# Substitutions in a minibinder against glutamyl-tRNA(Gln) amidotransferase subunit E

The target is subunit E of a bacterial glutamyl-tRNA(Gln) amidotransferase, and the sequence used here may represent a single domain. The binding site is almost entirely helical and mixes many basic side chains with small hydrophobic patches.

Target sequence: MSIIKDTIKAAMKEAMRAKEKERLSTIRMIQAEFKRIEVDERIEIDDERVLVVLDKMSKQRRDSMSQFQDAGRDELAAKEQADLDVIQSFLPAQLTADEIDQIVAQAITDSGAASMQDMGKVMAIVKPQIQGRADAGAVSGIVKAKLNA

The binder has 77 residues in three helices and faces the target with helices 1 and 3.

Starting design: MDLAVEMRLRGYRRELAFMAGTSQRGSPEFRELERQVRILDRMMERGASEEEAKEVFERLEDLLDKLFVAYVVAEEQ

Here is the predicted structure of the unmutated complex.
């Protein structure tokens, strides 16, 4: 049972009625990815797995967007941004840099972390708070920077 | 090699696989979707540009819209 998956299905019907072709195309891509996973792994996707999938798709779009921007292909980058906007509309509100900084600082304090040896302890506190709301790779880089400072 | 063609082909292959798992697999629109994906495969192998593939992209989008409408209608029944 996935509430987010049901929300996406409802959004697909709305996009069809409103003839929003670009939004519909992105929702089709999301639905296809869910179906692929359900078939390949022989599971029914729940909300936790939907968040993991949407996070991965978001990262892929950000990576592609950067590649297109670096290549001077702004039209292609804009398409990736539009896809990203749709995907992110189904995720919980994204954390700001200030919110991430506060979460990391508190996790370092709560864990008593003093060095890179404590990285795992910090990330164990941070990960549940950022799932679906921030790029874990970017956040781990912030933790590393703070522990080395 | 055109990155836009490659990325779009990957996406269309995903949507084809999605449709293959639905009641739409036997439809004439599904067979035409398969055919257009094969055409795009061959175009990518030749190094076709995004402009050269434009009409195939338009046909694929139209077919997918029709198939998804039919899929949603079937699921509501």
């Amino acid at each position: 049972m996935s509430i987010i998956k049901d929300t996406i299905k409802a959004a697909m019907k709305e996009a069809m009625r409103a003839k929003e072709k670009e939004r519909l195309s992105t929702i089709r891509m999301i639905q296809a990815e869910f179906k692929r996973i359900e078939v390949d792994e022989r599971i029914e996707i729940d909300d936790e797995r939907v968040l993991v999938v949407l996070d991965k798709m978001s990262k892929q779009r950000r990576d592609s967007m950067s590649q297109f921007q670096d290549a001077g292909r702004d039209e292609l980058a804009a398409k990736e941004q539009a896809d990203l906007d749709v995907i992110q509309s189904f995720l919980p509100a994204q954390l700001t840099a200030d919110e991430i900084d506060q979460i990391v600082a508190q996790a370092i304090t709560d864990s008593g972390a003093a060095s890179m040896q404590d990285m795992g302890k910090v990330m164990a506190i941070v990960k549940p708070q950022i799932q679906g709301r921030a790029d874990a790779g970017a956040v781990s880089g912030i933790v590393k920077a703070k522990l080395n400072a | 090699m055109d990155l836009a063609v490659e990325m779009r082909l990957r996406g269309y292959r995903r949507e084809l696989a999605f449709m293959a798992g639905t009641s739409q697999r036997g439809s004439p629109e599904f067979r035409e979707l398969e055919r257009q994906v094969r055409i795009l495969d061959r175009m990518m192998e030749r190094g076709a540009s995004e402009e050269e593939a434009k009409e195939v992209f338009e046909r694929l989008e139209d077919l997918l819209d029709k198939l998804f409408v039919a899929y949603v209608v079937a699921e509501e029944q």

All structures are modelled, so every effect on binding should be read as a prediction rather than a measurement. Each round modifies the running best, initially the starting design, and is compared with it. Substitutions always refer to the binder.

## The surroundings of target R28

Round 1 combines L3F in helix 1 with L64Y, D65W and V69Y in helix 3, and predicted binding is reduced. Beforehand, binder L3 grazes target F68, binder L64 and V69 rest against target R28 and M16 respectively, and binder D65 forms salt bridges with target K21 and R28. The variant cannot be placed reliably on the target. Crowding by aromatic rings and loss of the acid are both plausible causes, but no single substitution can be blamed.

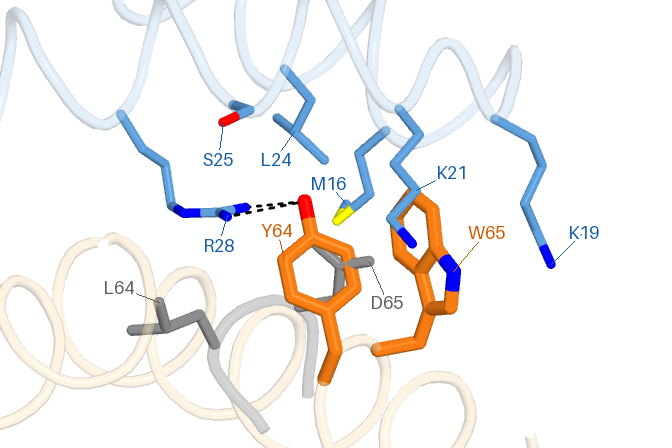
Binder substitutions D65W and L64Y, with old side chains in gray and new ones in orange, near target M16, K21, L24 and R28 in blue. Throughout, dashed lines are the polar contacts of just the one model drawn; only those that persist from model to model count as bonds in the text.

Round 2 makes F68L in helix 3, and predicted binding is essentially unchanged. Binder F68 lies against target M12 and R28. Leucine may supply enough hydrophobic surface to stand in for the ring, although the variant's placement is too uncertain to show this. Phenylalanine is retained.

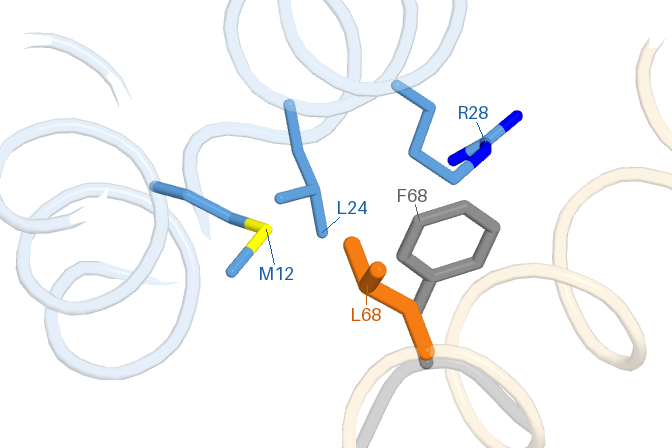
Binder F68L beside target M12, L24 and R28.

In round 3, E15R in helix 1 is disfavored by the calculation. Binder E15 lies along target R28 and forms a salt bridge with it. No dependable arrangement emerges for the variant, but reversing the charge presumably turns that attraction into repulsion between arginines.

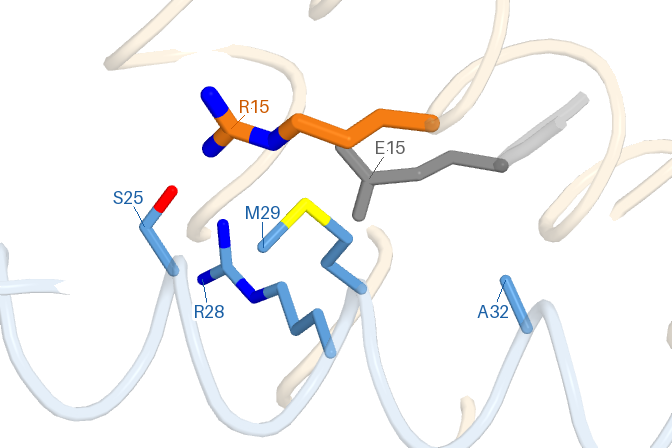
Binder E15R with target S25, R28, M29 and A32.

Round 4 introduces R14Y, E15Y and F18N in helix 1 and E61H in helix 3, and the modelled interface deteriorates. In the running best, binder R14 pairs with target E33, binder E15 and E61 pair with target R28, and binder F18 covers target Q31, A32 and K35. The new contacts cannot be assigned with confidence. Removing complementary charges along with a large nonpolar side chain probably accounts for the result, though the individual costs are unknown.

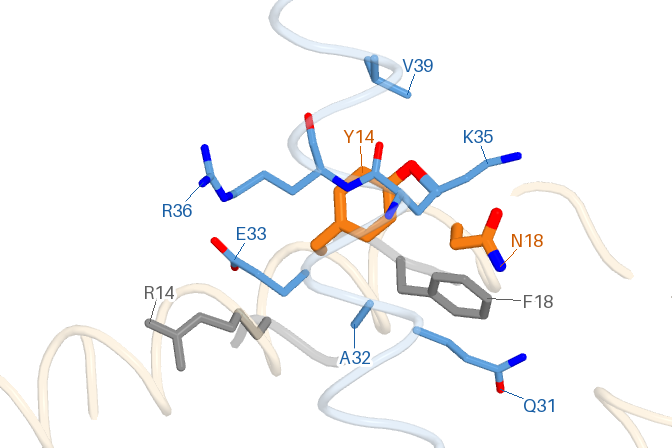
Binder R14Y and F18N opposite target Q31, A32, E33, K35 and R36.

Round 5 makes F68W, and the modelled interface improves. Binder W68 keeps the contacts that phenylalanine makes with target M12 and R28 and also reaches target Q31, while binder L64 loosens its contact with target R28. The larger indole ring appears to cover this patch more fully, as the flexible methionine and the long arginine side chain both offer surfaces suited to an aromatic ring. W68 is carried forward.

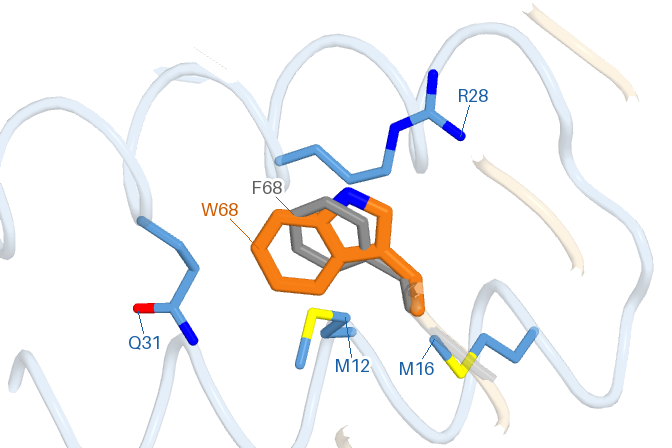
Binder F68W among target M12, M16, R28 and Q31.

## Charged positions across the site

Round 6 makes R14E in helix 1, which reduces predicted binding. In the running best that now carries W68, binder R14 only brushes target A32 and E33. Glutamate makes similarly faint contact with target M29 and A32, and binder M7 gains a contact with target K79. These small shifts do not explain the loss, although an acid may be unwelcome so close to target E33.

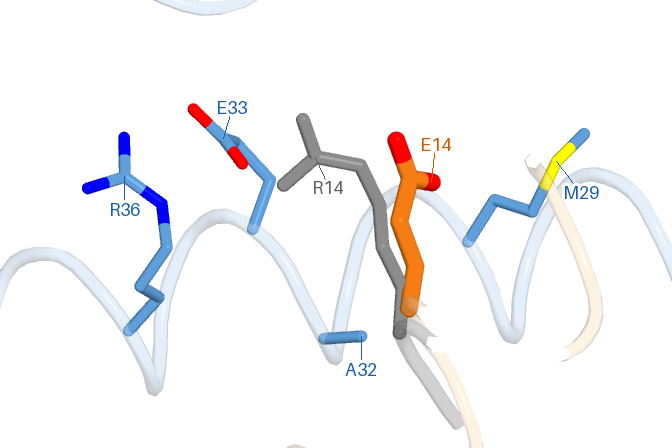
Binder R14E near target M29, A32, E33 and R36.

Round 7 combines A4L and E15Q in helix 1 with L64D and D65N in helix 3, and the modelled interface deteriorates sharply. Before the change, binder A4 sits against target L76 and binder L64 lightly touches target R28. Binder E15 forms a salt bridge with target R28, as binder D65 does with target K21 and R28. The variant has no well-defined binding mode. Amides preserve the size of these acids but lack their charge, which a new aspartate at position 64 may be poorly placed to restore. Extra bulk at position 4 could also contribute.

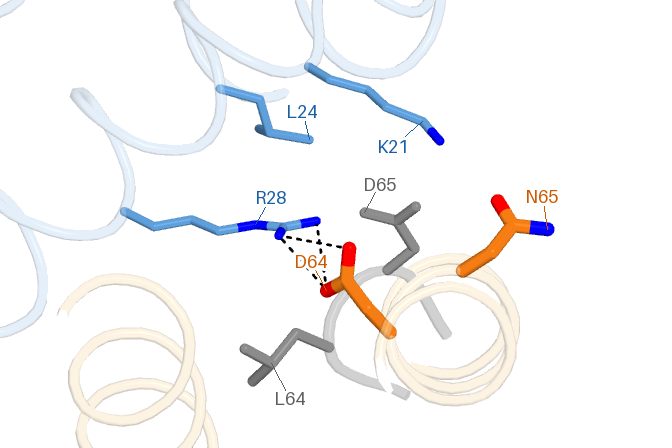
Binder D65N and L64D alongside target K21, L24 and R28.

With E76K at the end of helix 3 in round 8, predicted binding is reduced. Binder E76 forms a salt bridge with target K13, whereas lysine finds no lasting partner. The cost could come from losing the ion pair or from bringing a positive charge toward the target lysine.

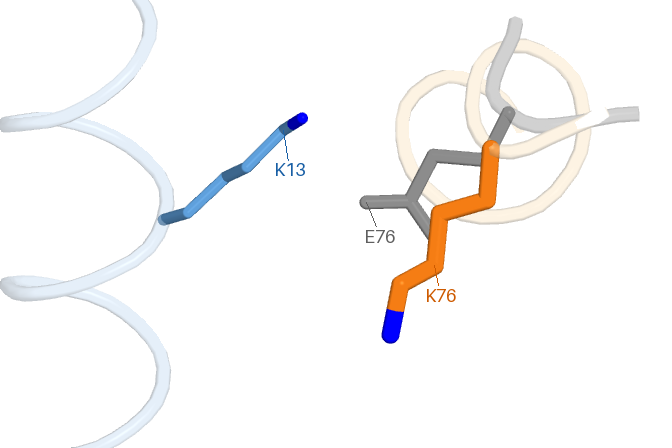
Binder E76K and target K13.

Round 9 makes E50D in helix 3, and predicted binding is greatly improved. In the running best, binder E50 has only marginal contact with target R73 and K79, but the shorter aspartate forms a salt bridge with R73. Helix 1 gains packing as well, with binder L3, A4 and M7 meeting target Q67, F68 and S64 respectively. Because the charge is the same, the benefit probably comes from geometry, with the shorter side chain letting this end of the binder settle more closely. D50 joins W68 in the running best.

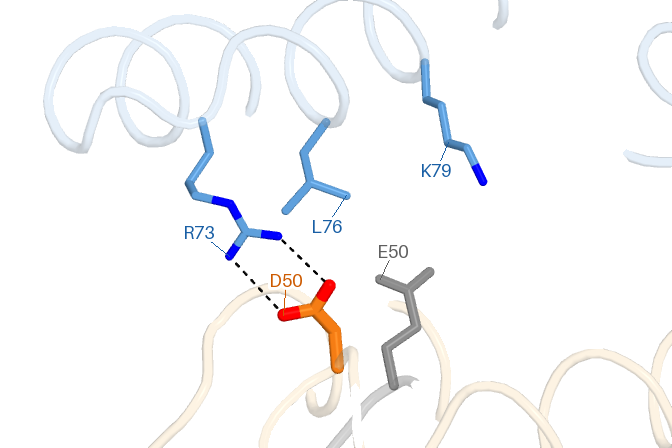
Binder E50D facing target R73, L76 and K79.

Round 10 introduces E76T and leaves predicted binding about the same. The salt bridge from binder E76 to target K13 disappears, and threonine makes no persistent contact in its place. The ion pair therefore seems dispensable, which suggests that the penalty in round 8 arises mainly from the added positive charge. The running best keeps E76.

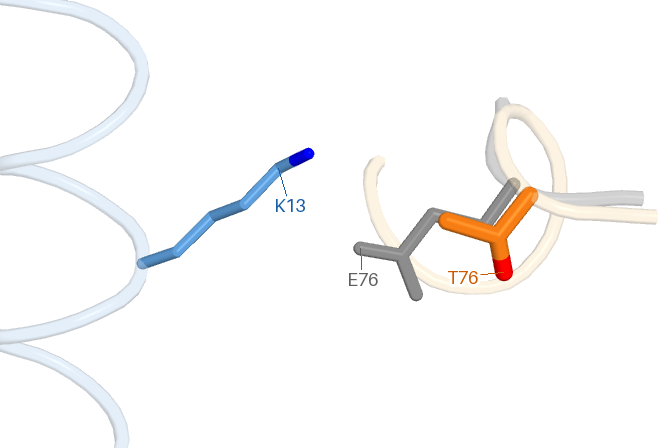
Binder E76T next to target K13.

In round 11, E45R in helix 2 has no appreciable effect on predicted binding. Neither side chain engages the target steadily, so this charge reversal is probably tolerated because it lies outside the interface. It is not carried forward.

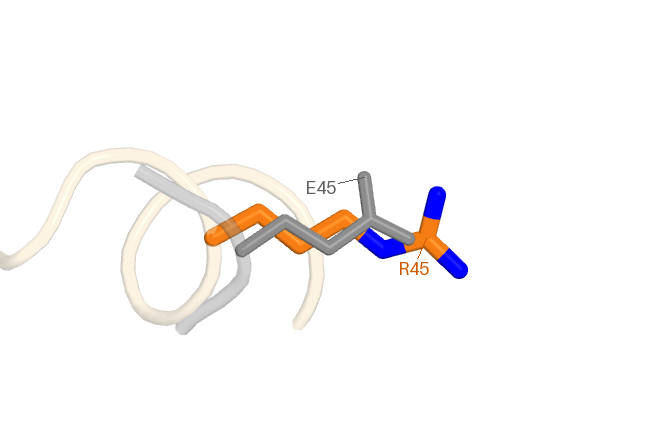
Binder E45R, with no target residue close enough to be drawn.

## Packing surfaces and the patches around target E33 and R73

Round 12 makes the reversion W68F, and the modelled interface deteriorates. Phenylalanine still meets target M12 and R28 but no longer reaches target Q31. A hydrogen bond appears between binder E61 and target S25, apparently without making up the difference. Together with round 5, this supports a preference for the larger ring, and W68 stays.

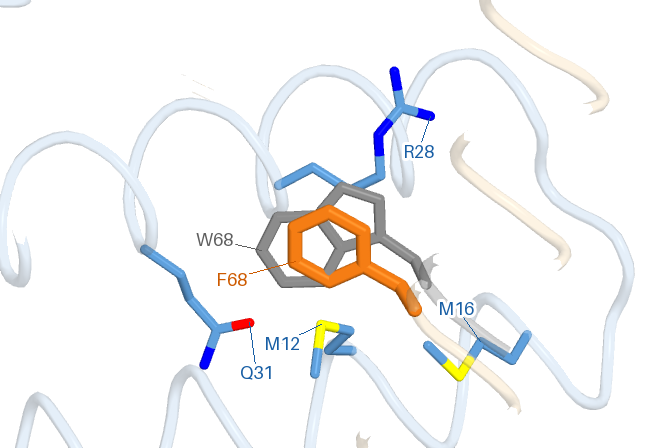
Binder W68F with target M12, M16, R28 and Q31.

Round 13 combines A4V, G11K and Y12F in helix 1 with D50L in helix 3, a set strongly disfavored by the calculation. In the running best, binder A4 lies against target F68, binder G11 and Y12 skim target M29 and R28 respectively, and binder D50 pairs with target R73. The variant's position on the target is uncertain. Loss of that salt bridge, a branched side chain at position 4 and a long lysine in place of glycine near a basic surface could each contribute.

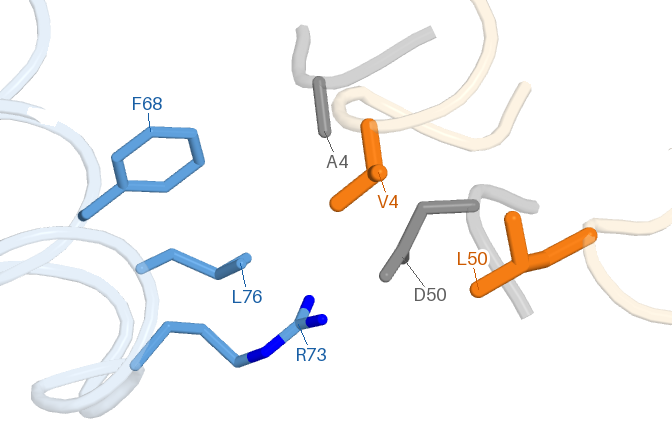
Binder A4V and D50L near target F68, R73 and L76.

Round 14 makes R14Y alone, and predicted binding is greatly reduced. Here binder R14 forms a salt bridge with target E33, despite lying near the like charge of target R36. Tyrosine leans against R36 but gives up the interaction with E33. The likely inference is that a polar partner for target E33 matters more than aromatic packing at this position, and the rigid ring may also fit poorly.

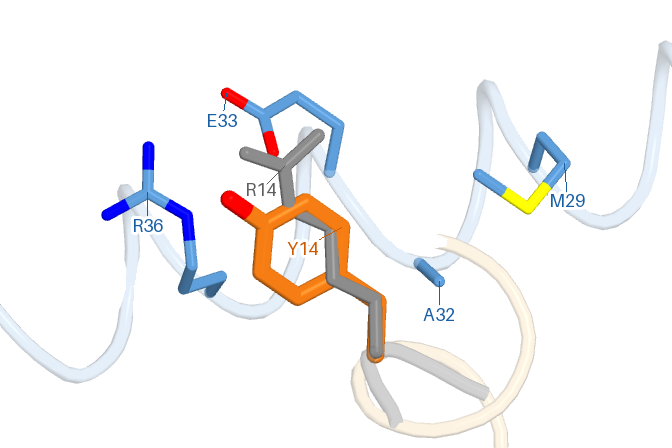
Binder R14Y beside target M29, A32, E33 and R36.

Round 15 combines R14N in helix 1 with D50Y, D65T and V69E in helix 3, and the modelled interface improves. Binder N14 replaces the salt bridge to target E33 with a hydrogen bond and removes a positive charge from beside target R36. Binder Y50 trades the salt bridge with target R73 for packing against target L76 and K79. Binder T65 gives up the salt bridge to target R28 and only grazes target L24 and R28, while binder E69 lies against target M16 as valine does. Elsewhere, binder A4 gains contact with target L76, and binder E61 forms a hydrogen bond with target S25.

A tyrosine ring plausibly suits the target's leucine and the aliphatic stem of its lysine, and the new glutamate may partly replace the negative charge removed elsewhere. The gain cannot be assigned to any one substitution, and all four are carried forward.

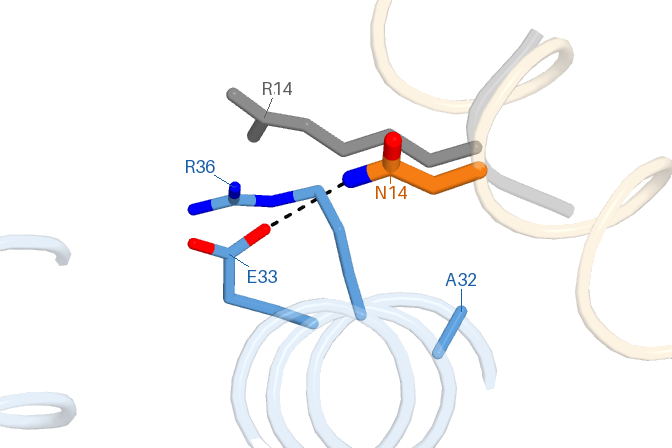
Binder R14N opposite target A32, E33 and R36.

Round 16 restores arginine with N14R, and predicted binding is effectively unchanged. The hydrogen bond to target E33 becomes a salt bridge again, and the like charge near target R36 returns. Attraction and repulsion may roughly offset each other, leaving arginine equivalent to asparagine. This suggests that the gain in round 15 comes from among the helix 3 substitutions. Binder N14 is retained.

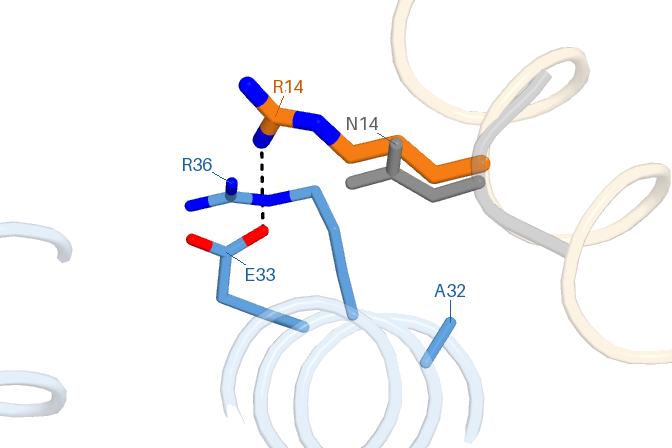
Binder N14R with target A32, E33 and R36.

Round 17 makes E51K in helix 3, with little change in predicted binding. Binder E51 forms a salt bridge with R73 in a target loop, whereas lysine holds no stable contact. The pair may contribute little because it is exposed to water, and a flexible lysine can presumably turn away from the arginine. The running best keeps E51.

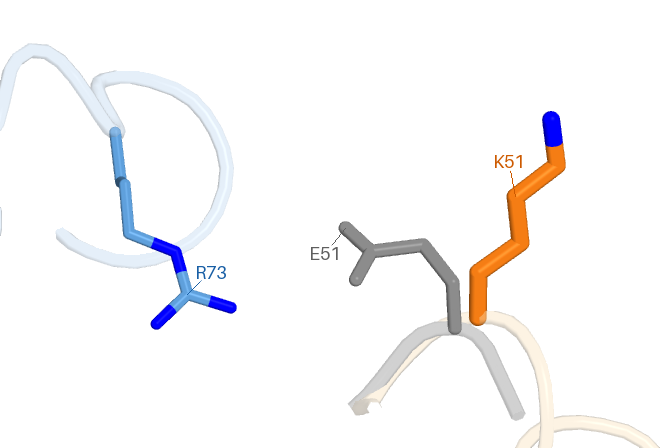
Binder E51K near target R73.

## The complete interface

The best design overall is the one from round 15, which differs from the start by R14N, E50Y, D65T, F68W and V69E. Its predicted binding is greatly improved over the starting design, and its interface is modelled with confidence.

Final design: MDLAVEMRLRGYRNELAFMAGTSQRGSPEFRELERQVRILDRMMERGASYEEAKEVFERLEDLLTKLWEAYVVAEEQ

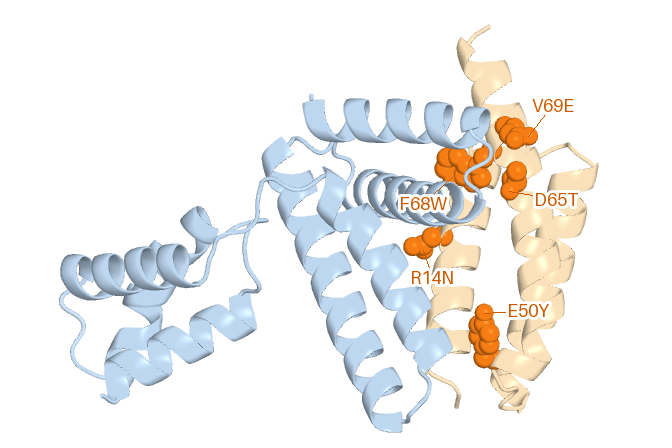
The whole final complex, with the target in pale blue, the binder in pale orange and the side chains that differ from the start as orange spheres.

The predictions favor a binder that surrounds target R28 with acidic and nonpolar side chains. Binder E15 and E61 supply the charge, and binder L64 and W68 supply the packing. Tryptophan is the preferred residue among those tried at position 68, where it spans target M12, R28 and Q31. Binder position 14 favors a side chain that can donate a hydrogen bond to target E33, with asparagine and arginine serving about equally.

Toward the target loop, binder position 50 fares much better in the calculation with aspartate than with glutamate. It also accepts a tyrosine against target L76 and K79, although this is tested only in combination. Binder L3, A4 and M7 cover the neighbouring surface around target S64 and F68. Further packing comes from binder F18 on target A32 and K35 and from binder E69 and V72 on target M16, though none of these supporting positions is tested alone.

The predictions disfavor arginine at binder position 15, lysine at position 76, and glutamate or tyrosine at position 14. They also disfavor the combinations tried that remove binder E15 or crowd aromatic rings into positions 64, 65 and 69. A modelled salt bridge is not always needed: those from binder E51 and E76 can be lost at little predicted cost, and the best design does without those from binder D65.